Engineer: The target is the head-to-tail adaptor: MSDQVAKAQHAWDEEERFDDVEPISPVQIEQSIRQVATAIAKAVRSSSRAYKEFLDADHAFDLAFARAYMAFEGPAHARKEQATIDTEVQRTSRDLADATYRFYDRRAKALENQLRALQSIGASTRQAYGVAGRGEY

The starting binder is: MTPQERKNQLDAEIDDLYAEAEELLEQVKEKFPGKEAIGPIERWFDLVRDFYNEHLHKNRHGEFPTDADAINEMEWMADHLKEVIALIKRALAA

Predicted complex (target, then binder):
Amino acid sequence: MSDQVAKAQHAWDEEERFDDVEPISPVQIEQSIRQVATAIAKAVRSSSRAYKEFLDADHAFDLAFARAYMAFEGPAHARKEQATIDTEVQRTSRDLADATYRFYDRRAKALENQLRALQSIGASTRQAYGVAGRGEY
Amino acid sequence: MTPQERKNQLDAEIDDLYAEAEELLEQVKEKFPGKEAIGPIERWFDLVRDFYNEHLHKNRHGEFPTDADAINEMEWMADHLKEVIALIKRALAA
């Protein structure tokens, strides 16, 4: 790619960022850090509750299936199929708890990465802005 | 699309998804009147309601420090609602 094309792309990127992005102040960065930290704690709690729900629901599904299987009074070839139909809600509850666990676990990890990025930006921003504030309020 | 237009779009989408989740929860209660089997679904909806109410509060009071923070939070909420709605619909179809 030629230097003129790269220069044009750089100029476009600078103009777009200038028009669409407001300067981020140290106060805004610190607020974002607090928001993300709170969100991480909430995601971890939700993840833990969902995992406990999954373990309980998995056990409940196993018991429900066994009971439906043993209680079936129809033709033998339909026994498993009917037990499957009879326990679909228990299976859904288990799968829902698992999906909720995976969602909040992934969310906590994504937020941790965002927190690291914000902390890095905060350090750079404080360095850029903090000279005037070091000896005065 | 501007960040404000994106936030408006996500806010409307979340409202629609939340209303759908409320309706699906009512259908689950009607189809499975025993409370034991649907307990995890009911407890999930309690978490969703708390999350939705927190979103309304933050959005109403401008408590998101940046548009990117607000958009990211709303995208996570919408994605989760979509996934769980699909699972509940599977149970109702059986």
């Amino acid at each position: 790619m030629s230097d003129q094309v790269a220069k044009a792309q750089h100029a476009w990127d600078e103009e777009e960022r200038f028009d669409d992005v407001e300067p981020i102040s140290p106060v805004q960065i610190e607020q974002s850090i607090r928001q993300v930290a709170t969100a991480i704690a909430k995601a971890v709690r939700s993840s833990s509750r969902a995992y406990k729900e999954f373990l309980d629901a998995d056990h409940a599904f196993d018991l429900a299936f066994a009971r439906a299987y043993m209680a079936f009074e129809g033709p033998a070839h339909a026994r498993k199929e009917q037990a499957t139909i009879d326990t679909e809600v228990q299976r859904t509850s288990r799968d829902l708890a698992d999906a909720t666990y995976r969602f909040y676990d992934r969310r906590a990890k994504a937020l941790e990465n965002q927190l690291r990025a914000l902390q890095s930006i905060g350090a750079s921003t404080r360095q850029a802005y903090g000279v005037a504030g070091r000896g005065e309020y | 699309m501007t960040p404000q237009e994106r936030k408006n779009q996500l806010d409307a989408e979340i409202d629609d998804l939340y209303a759908e989740a409320e309706e699906l929860l009512e259908q689950v209660k009607e189809k499975f009147p025993g409370k034991e089997a649907i307990g995890p679904i009911e407890r999930w909806f309690d978490l969703v309601r708390d999350f939705y109410n927190e979103h309304l509060h933050k959005n109403r009071h401008g408590e998101f420090p940046t548009d990117a923070d607000a958009i990211n939070e709303m995208e996570w909420m919408a994605d989760h609602l979509k996934e769980v709605i699909a699972l509940i619909k599977r149970a109702l179809a059986a």

Analyst: All structures and effects on binding here are computed predictions, not measurements.

Engineer: Binder Lys58, in helix 2, has no stable target contact. Statement: K58A would impair recognition of the target. True?

Analyst: Not true; predicted recognition stays steady. Ala58 makes no lasting contact either, and gains elsewhere apparently offset losses. The starting design remains the incumbent.

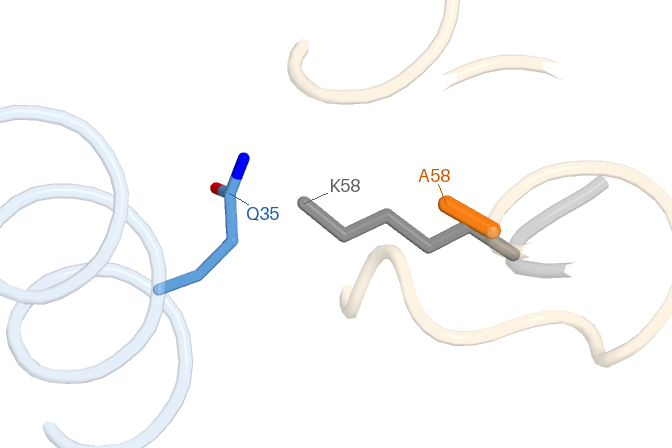
K58A near target Gln35, with the old side chain gray, the new one orange and target residues blue. Here and below, any dashes link polar atoms that lie close in one sampled model; only those that persist from model to model count as bonds in the text.

Engineer: Loop residue Phe32 rests against target Val89. Quick sanity check on F32S: gain, loss, or wash?

Analyst: A predicted loss, so Phe32 stays. Serine gives up that contact, the binder shifts, and its Ala37 leaves target Gln90. The large nonpolar ring probably anchors this loop.

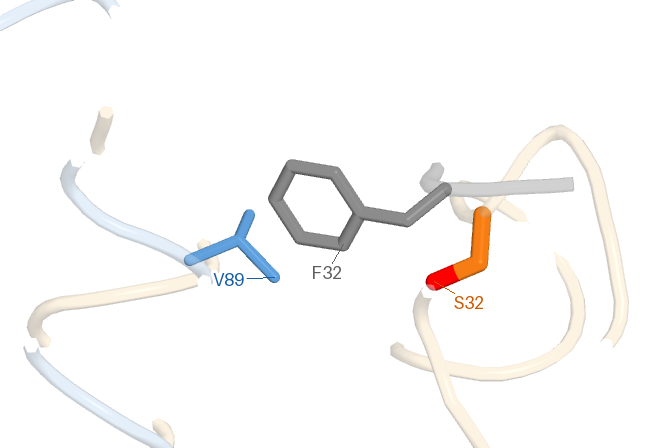
F32S with target Val89.

Engineer: Ile88, in helix 3, touches target Leu96. Would the binder bind better or worse after I88F?

Analyst: Better, by prediction, and this design becomes the incumbent. Phe88 keeps the Leu96 contact. Binder Lys35 and Ala37 now reach target Val89, and binder Ile41 meets target Ser93, which loses other contacts. The larger side chain may fill this hydrophobic patch more completely.

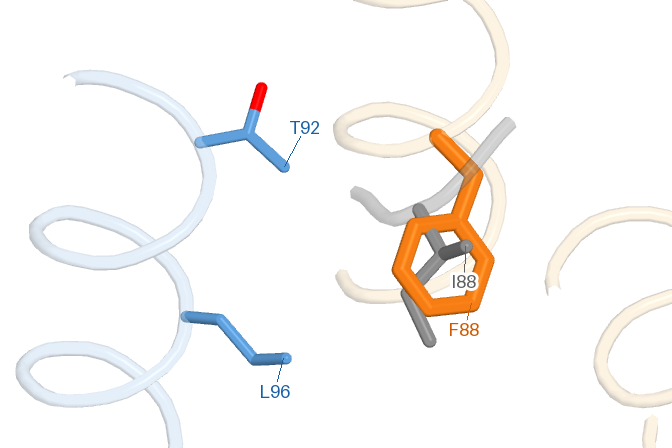
I88F with target Thr92 and Leu96.

Engineer: Trp76, in helix 3, lies against target Phe103, Arg106, Arg107 and Ala110. Summarise the binding consequence of W76Q.

Analyst: Enhanced binding is predicted, so the mutation joins I88F. Gln76 only grazes those residues, and binder Leu47 loses a backbone hydrogen bond to target Tyr104, so contacts don't explain the gain. Perhaps a smaller, polar side chain sits more easily beside the arginines.

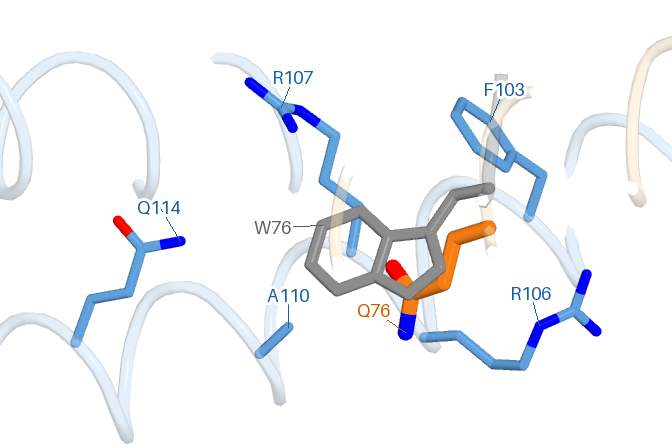
W76Q with target Phe103, Arg106, Arg107 and Ala110.

Engineer: Glu73, in helix 3, forms a salt bridge with target Arg107. E73M would impair recognition. True?

Analyst: True, predicted recognition is impaired, and Glu73 stays. Methionine finds no lasting partner. Losing the charge pair likely costs more than a new hydrogen bond from binder Asp69 to target Gln114 returns.

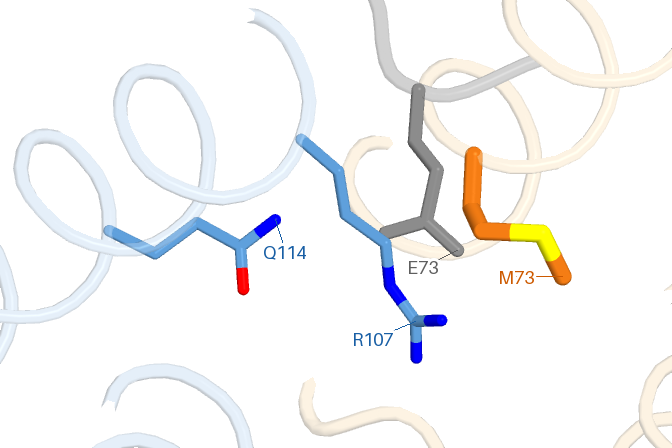
E73M with target Arg107 and Gln114.

Engineer: Trp44, in helix 2, spans target Ala50, Glu53, Leu96, Ala97 and Thr100. Is W44T a gain, loss, or wash?

Analyst: A predicted gain, carried forward with I88F and W76Q. Thr44 still touches Leu96, Ala97 and Thr100. The binder repositions, bringing its Arg43 against target Glu53 and its Leu47 against target Ser46 and Ala50, while its Ile41 and Pro65 lose contacts. Removing the bulky ring plausibly lets helix 2 settle closer.

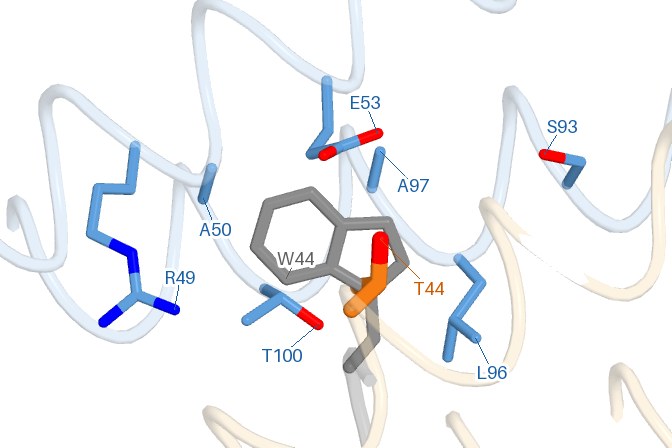
W44T with target Ala50, Glu53, Leu96, Ala97 and Thr100.

Engineer: Ala37, in helix 2, contacts target Val89 and Gln90. Is binding better or worse after A37E?

Analyst: Neither, it is expected to be similar, and the incumbent stands. Glu37 retains only Val89. This spot seems to have room for a longer side chain, but the charge finds no partner.

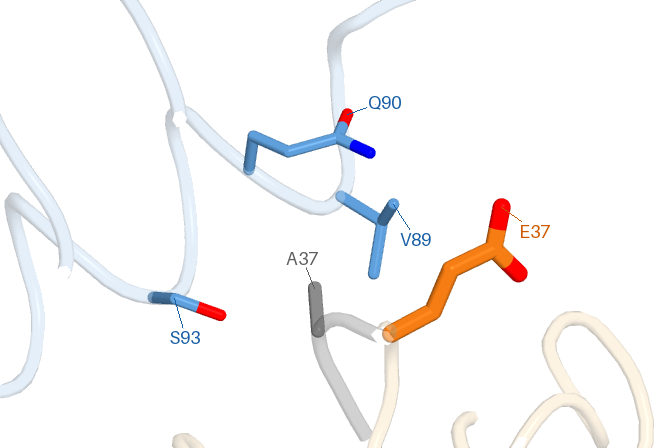
A37E with target Val89, Gln90 and Ser93.

Engineer: Asp69, in helix 3, sits against target Gln114. Summarise what D69F does to binding.

Analyst: Predicted binding is unaltered, so Asp69 stays. Phenylalanine leans on the same glutamine, suggesting that this contact depends little on charge or size.

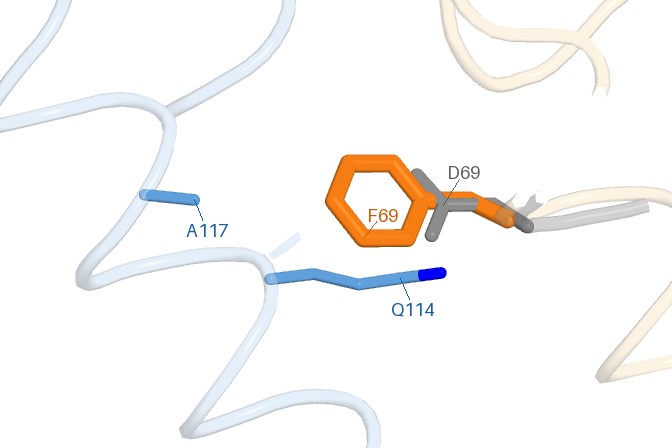
D69F with target Gln114 and Ala117.

Engineer: Back to Ala37, beside target Val89 and Gln90. A37I would impair recognition. True?

Analyst: Not true; modelled recognition holds steady, and the incumbent remains. Ile37 touches Val89 but not Gln90, while binder Lys35 comes off Val89. The extra hydrophobic bulk may merely trade one contact for another.

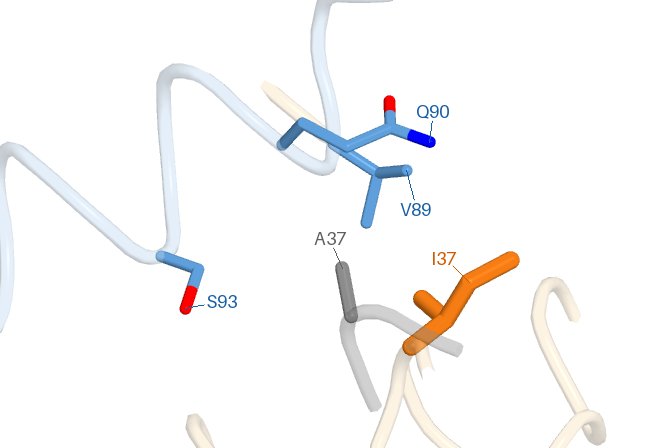
A37I with target Val89, Gln90 and Ser93.

Engineer: And A37S, putting a hydroxyl on that alanine by target Val89 and Gln90: gain, loss, or wash?

Analyst: A computed wash, so Ala37 stays. Serine also keeps just Val89. With charged, hydrophobic and small polar replacements faring alike, the position looks permissive.

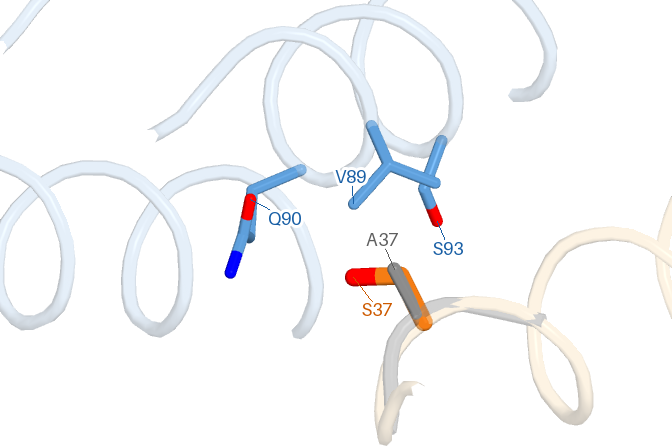
A37S with target Val89, Gln90 and Ser93.

Engineer: Ala94, at the binder's C-terminus, touches target Glu88. Better or worse after A94G?

Analyst: Neither, predicted binding is similar, and the mutation is set aside. Glycine loses the contact, while binder Ile41 picks up target Thr92. A methyl group at the chain's end probably contributes little.

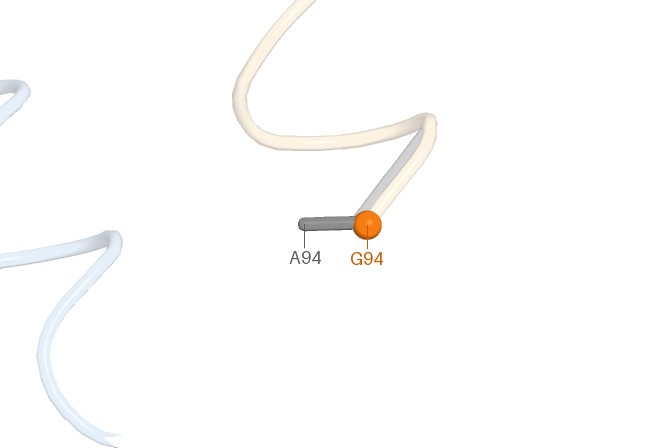
A94G, with the old binder overlaid on the new pose and no target residue near enough to draw.

Engineer: Glu54, in helix 2, has a salt bridge to target Arg107. Summarise the consequence of the charge reversal E54K.

Analyst: Unaltered binding is predicted, leaving the incumbent in place. Lys54 has no stable partner, but binder Glu73 and Gln76 close against Arg107, the glutamine with a hydrogen bond, and binder Lys58 no longer sits near that like charge. These adjustments may compensate.

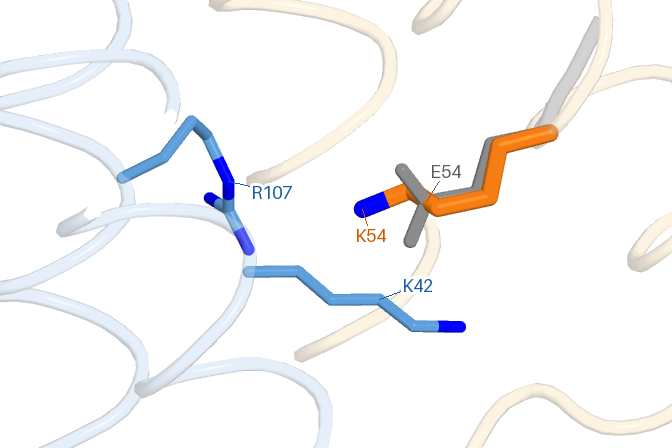
E54K with target Lys42 and Arg107.

Engineer: E54L swaps that same partner of target Arg107 for a nonpolar residue. It would impair recognition. True?

Analyst: Not true; recognition is expected to hold, and Glu54 stays. Leucine makes no lasting contact, but binder Gln76 again hydrogen-bonds to Arg107, and binder Met77 meets target Phe103. This salt bridge appears replaceable.

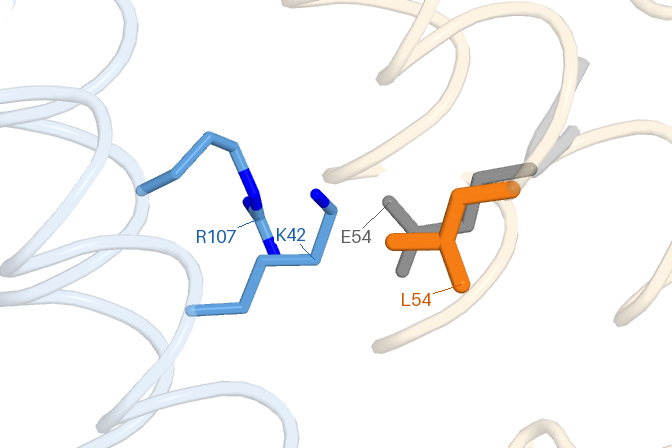
E54L with target Lys42 and Arg107.

Engineer: His80, in helix 3, nestles against target Ala99, Thr100 and Phe103. Quick check on H80F: gain, loss, or wash?

Analyst: A wash in the prediction, so His80 remains. Phe80 covers the same residues, suggesting that a flat ring serves here with or without histidine's nitrogens.

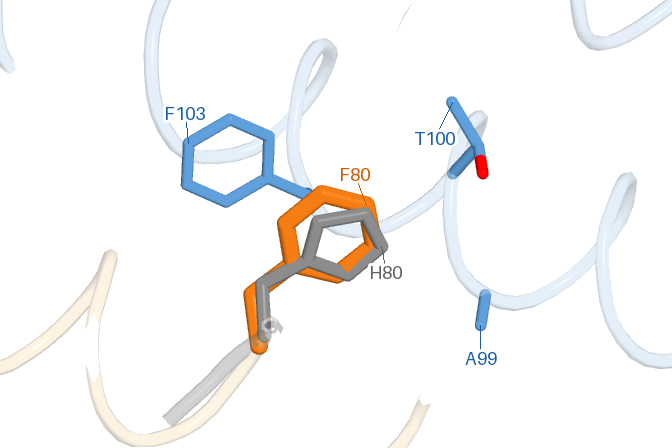
H80F with target Ala99, Thr100 and Phe103.

Engineer: Ile41, in helix 2, contacts target Ser93. Would binding be better or worse after I41L?

Analyst: Neither, it is modelled as similar, and the incumbent holds. Leu41 keeps Ser93 and adds target Thr92 and Leu96, while binder Pro65 reaches target Leu118. Why the broader contact brings no benefit is unclear.

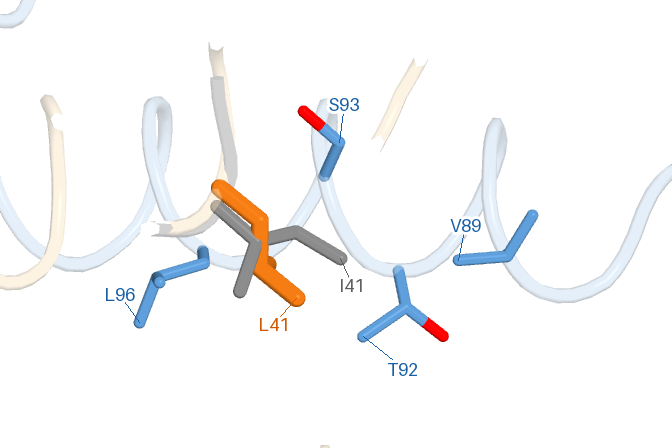
I41L with target Val89, Thr92, Ser93 and Leu96.

Engineer: E54D shortens the acidic side chain paired with target Arg107. Summarise its binding consequence.

Analyst: Computed binding is unaltered, so Glu54 is kept. Asp54 loses the bridge and only brushes target Lys42. Binder Glu73 and Gln76 again draw in around Arg107, probably compensating as with lysine and leucine.

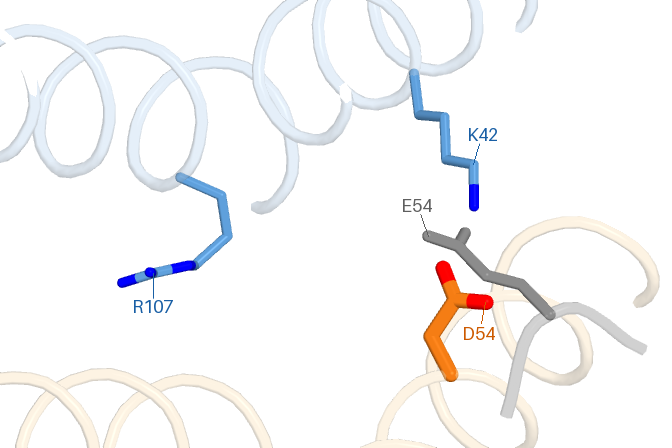
E54D with target Lys42 and Arg107.

Engineer: In the incumbent, Lys58 lies near target Arg107, another positive charge. K58Y would impair recognition. True?

Analyst: Not true; predicted recognition is steady, and Lys58 stays. Tyrosine finds no firm contact, though binder Pro65 gains target Gln114 and Leu118. Any repulsion from the lysine seems minor, and alanine likewise makes little difference.

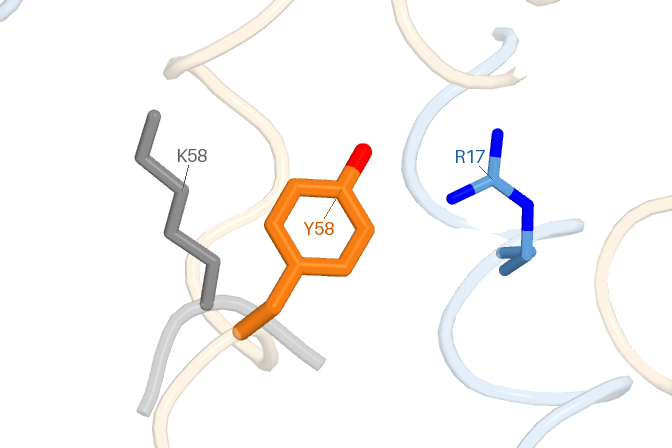
K58Y with target Arg17, the old binder overlaid on the new pose.

Engineer: I41R puts a long, charged side chain where isoleucine touches target Ser93. Gain, loss, or wash?

Analyst: A predicted wash, so Ile41 remains. Arg41 hydrogen-bonds to target Thr92 and the backbone of target Val89, and through its own backbone to Ser93. A salt bridge forms between binder Asp50 and target Arg49, while that between binder Glu83 and target Arg102 breaks. The changes may cancel, particularly as new hydrogen bonds replace ones made with water.

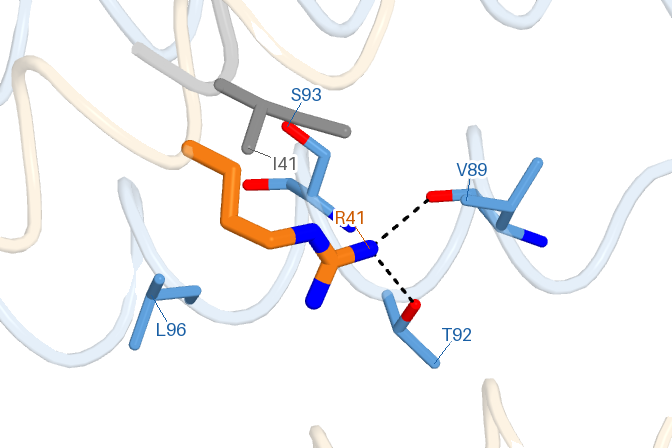
I41R with target Val89, Thr92, Ser93 and Leu96.

Engineer: Which design ranks best overall?

Analyst: The one carrying W44T, W76Q and I88F. It is predicted to bind far better than the start, with a confidently modelled interface: MTPQERKNQLDAEIDDLYAEAEELLEQVKEKFPGKEAIGPIERTFDLVRDFYNEHLHKNRHGEFPTDADAINEMEQMADHLKEVIALFKRALAA

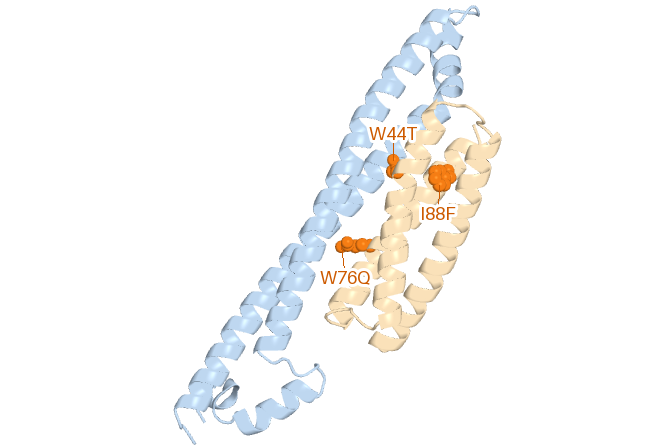
The final complex, target pale blue and binder pale orange, with side chains that differ from the start as orange spheres.

Engineer: What does this target want from a binder?

Analyst: The predictions favor helices 2 and 3 covering the target helix around Leu96, Thr100 and Phe103. Binder Thr44, Val84, Leu87 and Phe88 surround Leu96, with binder Leu47, Phe51 and His80 extending the cover. Size preferences are local: an aromatic ring is favored at binder position 88, but smaller polar residues outrank tryptophan at 44 and 76.

They also favor keeping a large hydrophobic residue at 32, against target Val89, and an acid at 73, paired with target Arg107. Avoid stripping away that ring or that charge. Binder positions 37, 41, 54, 58, 69, 80 and 94 tolerate the mutations tried, with no predicted gain even where contacts are added.